# Editing a minibinder against a bis(5'-nucleosyl)-tetraphosphatase

The binder covers a patch of aromatic side chains, bordered by charged and polar residues, on the helices and loops of the symmetrical bis(5'-nucleosyl)-tetraphosphatase from Isachenkonia alkalipeptolytica. It is a 64-residue minibinder whose first helix supplies most of the contact.

Target sequence: MIERIKSRLKKRQPYGRYQHTLGVVKAACDLAEHYGISVDKARLAALLHDYAKDLTEHELKKYIEVHKLEVDQSLYETYELLHGVVGAHMAKTEFGIHDEEILQAIRYHTTGRLHMEPLEKIIYLSDFIEENRNYPGVEALRKLAYEDLDKGLLQGFNNTIRFLLATDKVIHCNTVKARNQRLKDLAKK

Starting binder: MEEVYFLLAMFARIGSDNDEGMLRYLMRNAEKARELRESLKASGEKLEPAAQKMLERFERRARQ

Modelled complex:
């Protein structure tokens, strides 16, 4: 299965996206091992997290309509976030992946959500810290990720919100809720 | 320059190819965007493909 997925990704993804995907796989597997979470599930979720990333707005919306996927209006209107929902459905239909932990980690890697499972936290954060990232602050974020998943996630959500504010974009309610839950959970520690 | 780099990295993760918001940000911050381009040229470093395309789009728009 893994080799079939990799073969499909090489044909679908531009070289740079494929290299990013492999970086996320390594980061997710390393974090999963560190925190005692299934490495095999982390590998699958990471491989497929951006499977639908290169689809156009028209293609994403048509896929949602044809397959009658449940998508709230705010997400539907923010097409840059739709590849999580679409990619999760494609993982099920193209590769026979029915594990809800894996599917939810793909689905919510774009926004986060309330009550994130550990695998969801790992996949979201791995996307920010994979080895090909070189932006200022990434090393500090990598250290936080291994110290505490919630500390890493809080910074990851803050990074996302910073970008959305700077570029005049909609902030999905799930991102706000997920960020605030991390803040509250860390305050209880 | 560091803020522009950071935001282009986030753009590569979150943004879209036709992201007018990111382009407007770069135009508002053109001097820092040019500094980043010169720094990348000097070092030979390349951004992720989506971020690189966005920086190139900024350059084309800024020359008009």
């Amino acid at each position: 299965m893994i080799e079939r997925i990799k073969s499909r990704l090489k044909k679908r993804q531009p070289y740079g996206r494929y290299q990013h995907t492999l970086g996320v796989v390594k980061a997710a597997c390393d974090l999963a091992e560190h925190y005692g979470i299934s490495v095999d599930k982390a590998r699958l979720a990471a491989l497929l997290h951006d499977y639908a990333k290169d689809l156009t707005e028209h293609e994403l919306k048509k896929y949602i309509e044809v397959h009658k996927l449940e998508v709230d209006q705010s997400l539907y209107e923010t097409y840059e976030l739709l590849h999580g929902v679409v990619g999760a459905h494609m993982a099920k239909t193209e590769f026979g992946i029915h594990d809800e932990e894996i599917l939810q980690a793909i689905r919510y890697h774009t926004t986060g959500r309330l009550h994130m499972e550990p695998l969801e936290k790992i996949i979201y954060l791995s996307d920010f810290i994979e080895e090909n990232r070189n932006y200022p602050g990434v090393e500090a974020l990598r250290k936080l990720a291994y110290e505490d998943l919630d500390k890493g996630l809080l910074q990851g959500f803050n990074n996302t919100i910073r970008f959305l504010l700077a570029t005049d974009k909609v902030i999905h309610c799930n991102t706000v809720k997920a960020r605030n839950q991390r803040l509250k959970d860390l305050a209880k520690k | 320059m560091e803020e522009v780099y950071f935001l282009l990295a986030m753009f590569a993760r979150i943004g879209s190819d036709n992201d007018e918001g990111m382009l407007r940000y770069l135009m508002r911050n053109a001097e820092k965007a040019r500094e980043l381009r010169e720094s990348l040229k000097a070092s030979g470093e390349k951004l992720e493909p989506a971020a690189q395309k966005m920086l190139e789009r900024f350059e084309r728009r800024a020359r008009q």

All structures here are predictions, and effects on binding are computed from them rather than measured. Each round edits the reference, meaning the best design so far, and is compared with it.

## 1. K53R

Binder K53, in helix 4, makes no steady contact with the target. Predicted affinity is about the same with arginine, and the starting design remains the reference. The new side chain keeps the positive charge and likewise finds no partner.

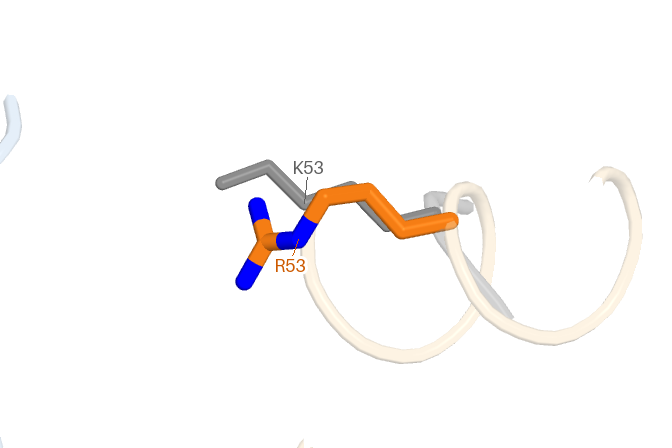
K53R, with the old side chain gray and the new one orange; target residues, blue in other close-ups, are too distant to appear. Dashes in these pictures mark polar contacts in a single prediction; the text follows the consensus of the predictions, so the two can differ.

## 2. I14L

In helix 1, binder I14 rests against target T160 and F163. Leucine brings a predicted gain and enters the reference. It touches the same residues, so the contacts alone do not explain the result. Leucine generally suits a helix better than β-branched isoleucine, and its shape may fit this surface more closely.

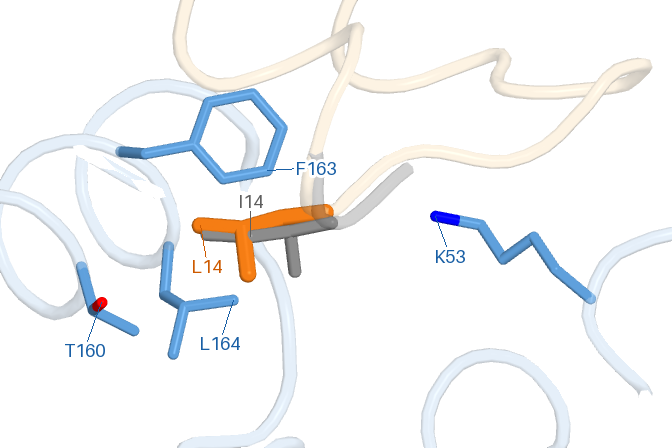
I14L beside target K53, T160, F163 and L164.

## 3. Y5W

Binder Y5, early in helix 1, lies along target loop residues N134, Y135 and P136. The tryptophan variant is a better predicted binder and becomes the reference. W5 keeps those neighbours, and its larger ring probably covers more of the tyrosine and proline, both good partners for an aromatic face.

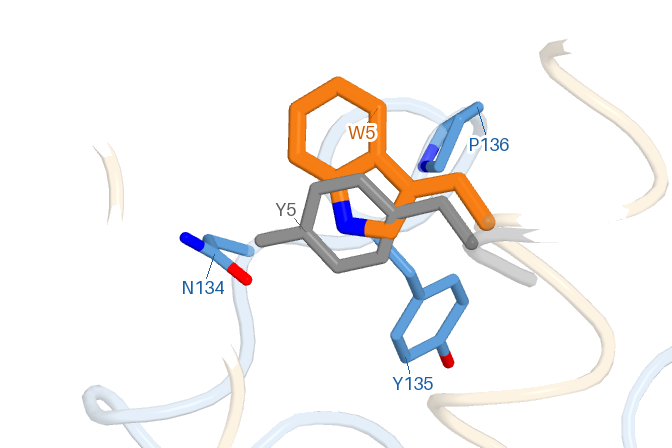
Y5W against target N134, Y135 and P136.

## 4. E48D

Binder loop residue E48 forms a salt bridge with target R133. Shortening it to aspartate leaves predicted affinity essentially unchanged, so E48 stays. D48 preserves the bridge, suggesting that either length can reach. Binder R13 also gains a hydrogen bond to the target H109 backbone, without evident benefit.

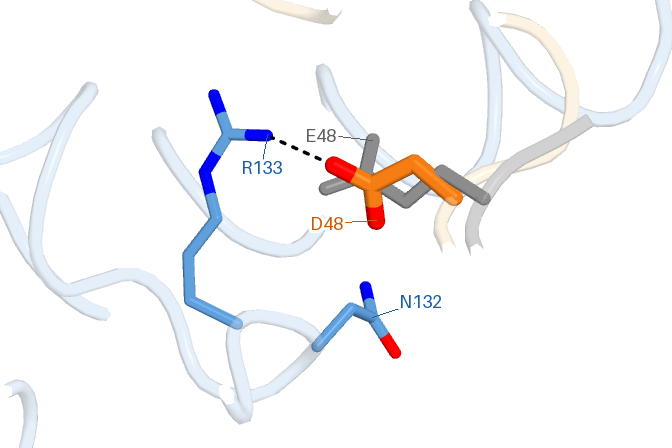
E48D near target N132 and R133.

## 5. M10F

Binder M10, in helix 1, sits among target F128, Y135, N159 and F163. Predicted affinity is lower with phenylalanine, and the edit is dropped. F10 retains these contacts and adds target T160. A rigid ring may fit this largely aromatic pocket less comfortably than flexible methionine, even though it touches more.

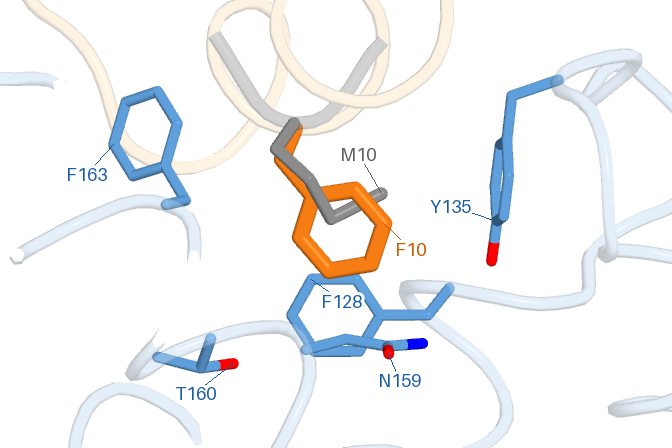
M10F among target F128, Y135, N159, T160 and F163.

## 6. M10N

The same binder methionine, lodged between the target's aromatic rings and N159, now becomes asparagine. The predicted loss is large, and the reference keeps M10. N10 reaches only target F163, and a new hydrogen bond from binder R13 to target T160 does not compensate. The short, polar amide probably leaves the pocket underfilled.

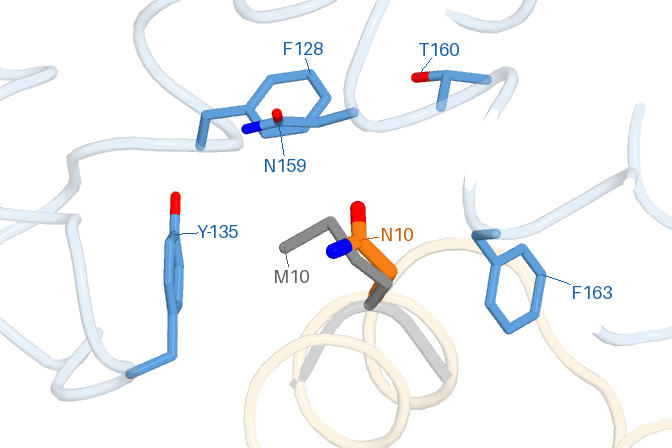
M10N with target F128, Y135, N159, T160 and F163.

## 7. E2L

At the start of helix 1, binder E2 touches target P136. Leucine gives neither a predicted gain nor a loss and is not kept. L2 also meets P136, while binder S16 loses its hydrogen bond to target Y79. This position may be too peripheral for a hydrophobic side chain to help.

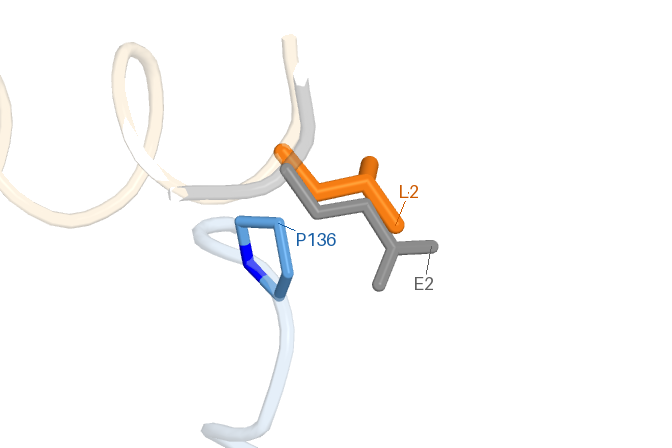
E2L next to target P136.

## 8. A9K

Binder A9, in helix 1, sets its methyl group against target Y135. With lysine, the design is a much poorer predicted binder and is set aside. K9 touches Y135 and hydrogen-bonds to target N134, but binder W5 loses its packing against both, and binder M10 parts from target N159. Despite new contacts elsewhere, the long side chain appears to crowd its neighbours off the target.

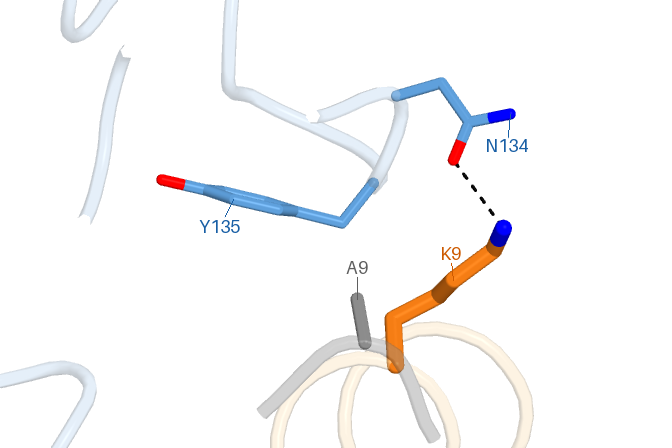
A9K beside target N134 and Y135.

## 9. R60K

Binder R60, in helix 4, has no lasting partner on the target. Predicted affinity holds level with lysine, and the reference is unchanged. K60 also stays clear of the target, consistent with a conservative swap outside the interface.

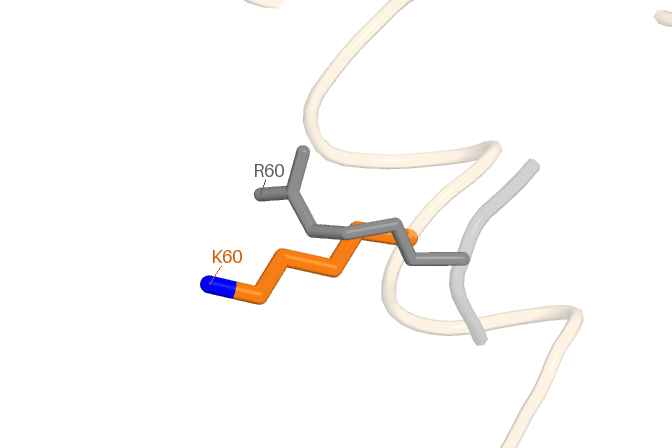
R60K, with no target residue near enough to draw.

## 10. A9G

This edit removes the binder A9 methyl group that meets target Y135. Predicted affinity is higher, and G9 joins the reference. Glycine only grazes Y135, but hydrogen bonds to the target backbone appear, from binder W5 to N134 and from binder R13 to H109 and Y124. Binder E2 eases away from target P136. Removing the methyl may let the helix settle closer, outweighing glycine's usual cost to helix stability.

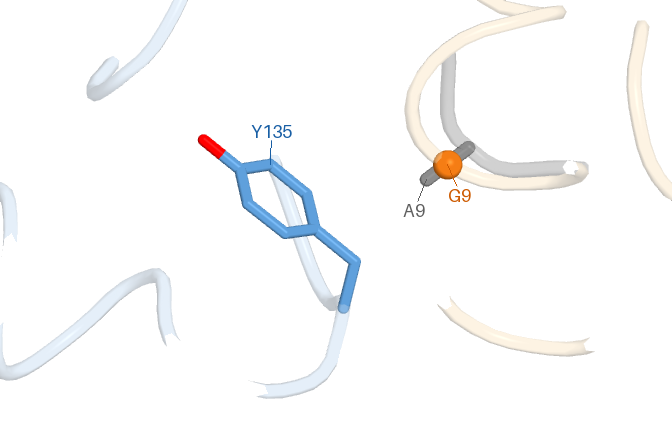
A9G facing target Y135.

## 11. E48W

In the current reference, binder E48 lies against target R133, forming a salt bridge, and near the like-charged target E130. Tryptophan produces a predicted loss, so glutamate remains. W48 contacts target G16, H20 and N132 and hydrogen-bonds to the N132 backbone. Meanwhile, binder R13 loses its bond to target Y124 and its packing against R133. Accommodating the bulky ring may shift the binder unfavourably.

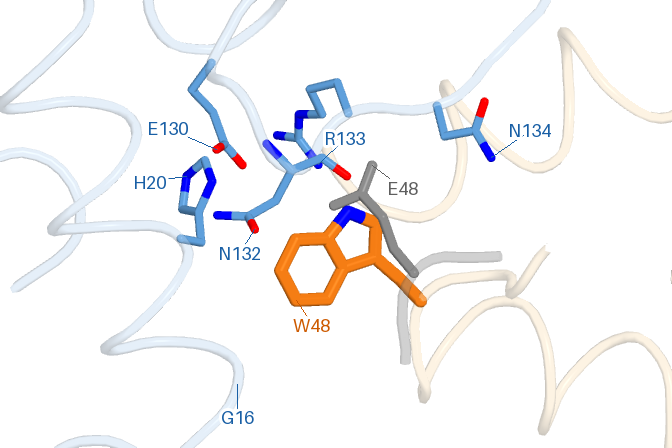
E48W amid target G16, H20, E130, N132, R133 and N134.

## 12. G9V

Binder G9, which just brushes target Y135, becomes valine. Predicted affinity is far lower, and the reference keeps glycine. V9 presses on Y135, while binder M10 loses target N159, as it did with K9. Binder R13 also loses its Y124 bond and R133 packing on the target. Glycine, alanine, valine and lysine together suggest very little room here.

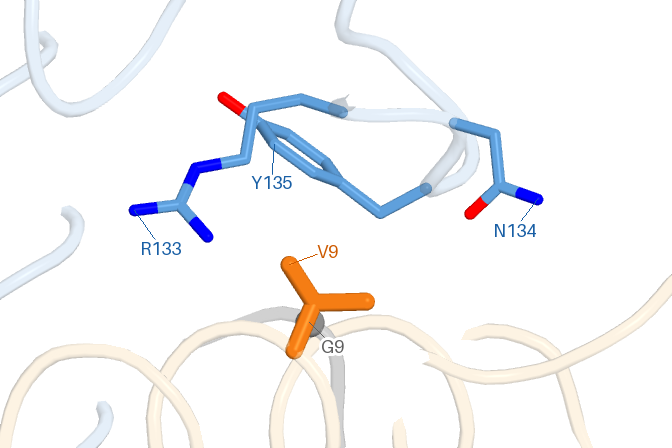
G9V near target R133, N134 and Y135.

## 13. R13E

Binder R13, in helix 1, forms a salt bridge with target D127 and hydrogen-bonds to the target backbone at H109 and Y124. It also lies against target F128 and the like-charged R133. Reversing its charge makes little difference to predicted affinity, and R13 is retained.

E13 instead forms salt bridges with target K53 and R133 and a hydrogen bond with target H20, though it sits near the target's acidic D50 and D127. Its backbone bond to K53 and packing against D127 and F128 persist. Because this site carries both charges, one mix of attraction and repulsion probably replaces another.

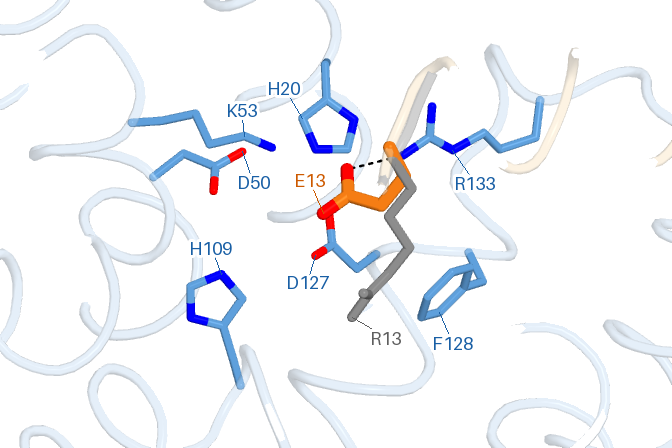
R13E among target H20, D50, K53, H109, D127, F128 and R133.

## 14. E2N

Binder E2 now only skims target P136. The asparagine variant is a comparable predicted binder and is not carried forward. N2 makes similarly faint contact, while binder M1 comes to rest on P136. The negative charge at position 2 seems dispensable.

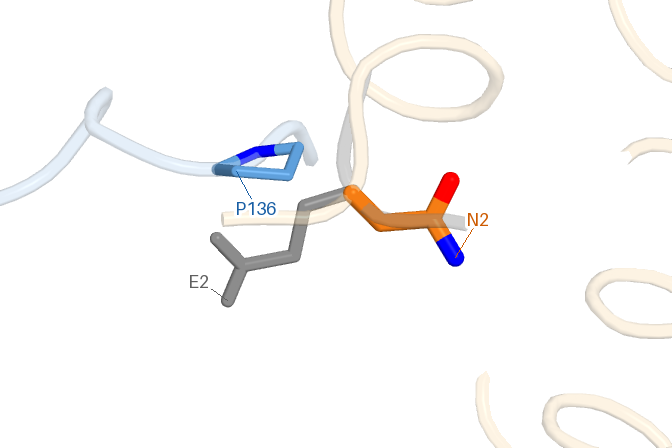
E2N alongside target P136.

## 15. E2Y

Tyrosine replaces the same binder glutamate at the fringe of target P136. No clear predicted gain or loss follows, and E2 stays. Y2 lies against the proline, but binder W5 and E45 lose their hydrogen bonds to target N134. These changes may offset each other, or may simply matter little.

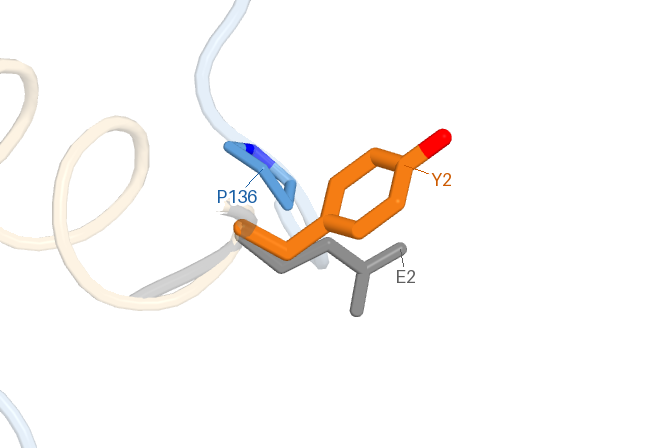
E2Y with target P136.

## 16. E48P

Binder E48, paired with target R133 and close to target E130, becomes proline. Predicted affinity is much as before, so the reference stands. P48 has no steady target contact, and binder W5 loses its bond to target N134. The salt bridge therefore seems to add little overall, which points to bulk as the likelier problem with W48.

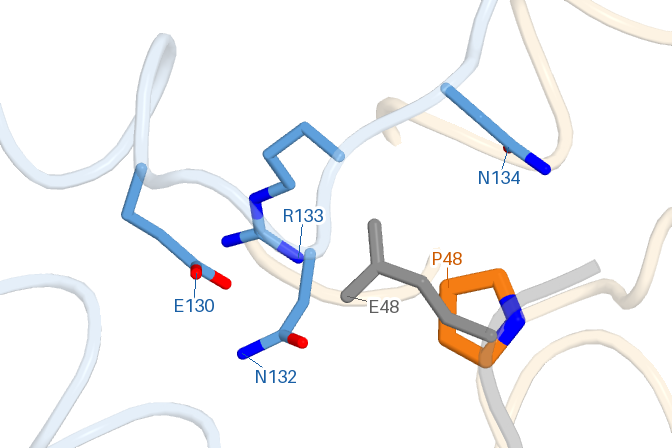
E48P near target E130, N132, R133 and N134.

## The resulting design

The best design carries Y5W+A9G+I14L and is a far better predicted binder than the start, with a confidently modelled interface.

Final binder: MEEVWFLLGMFARLGSDNDEGMLRYLMRNAEKARELRESLKASGEKLEPAAQKMLERFERRARQ

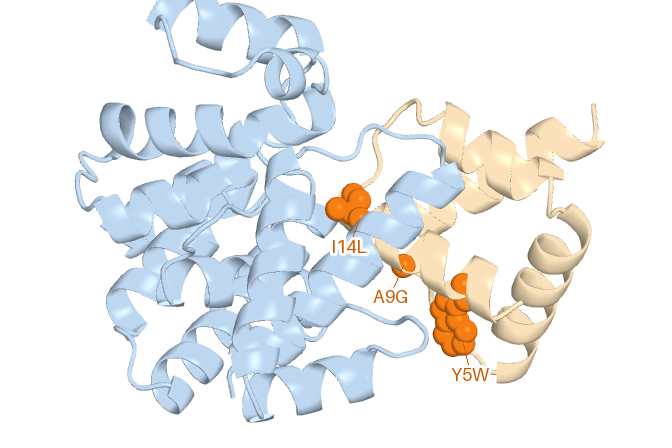
The final complex, with the target pale blue, the binder pale orange and side chains that differ from the start as orange spheres.

## What this target wants from a binder

The predictions favor a first helix fitted closely to target F128, Y135 and F163. On the binder, that means tryptophan at position 5 over the target's N134–P136 loop, glycine at 9, flexible and hydrophobic methionine at 10, and leucine at 14. Binder F6, L7 and F11 extend this face, and binder E3 and D19 pair with target R162 and K169 respectively, though none of these was edited.

Binder position 13 accepts arginine or glutamate, position 2 tolerates varied side chains, and conservative swaps at 53 and 60 change little. Position 48 can do without its salt bridge. The predictions argue against phenylalanine at 10 and tryptophan at 48, and most strongly against lysine or valine at 9 and short, polar asparagine at 10.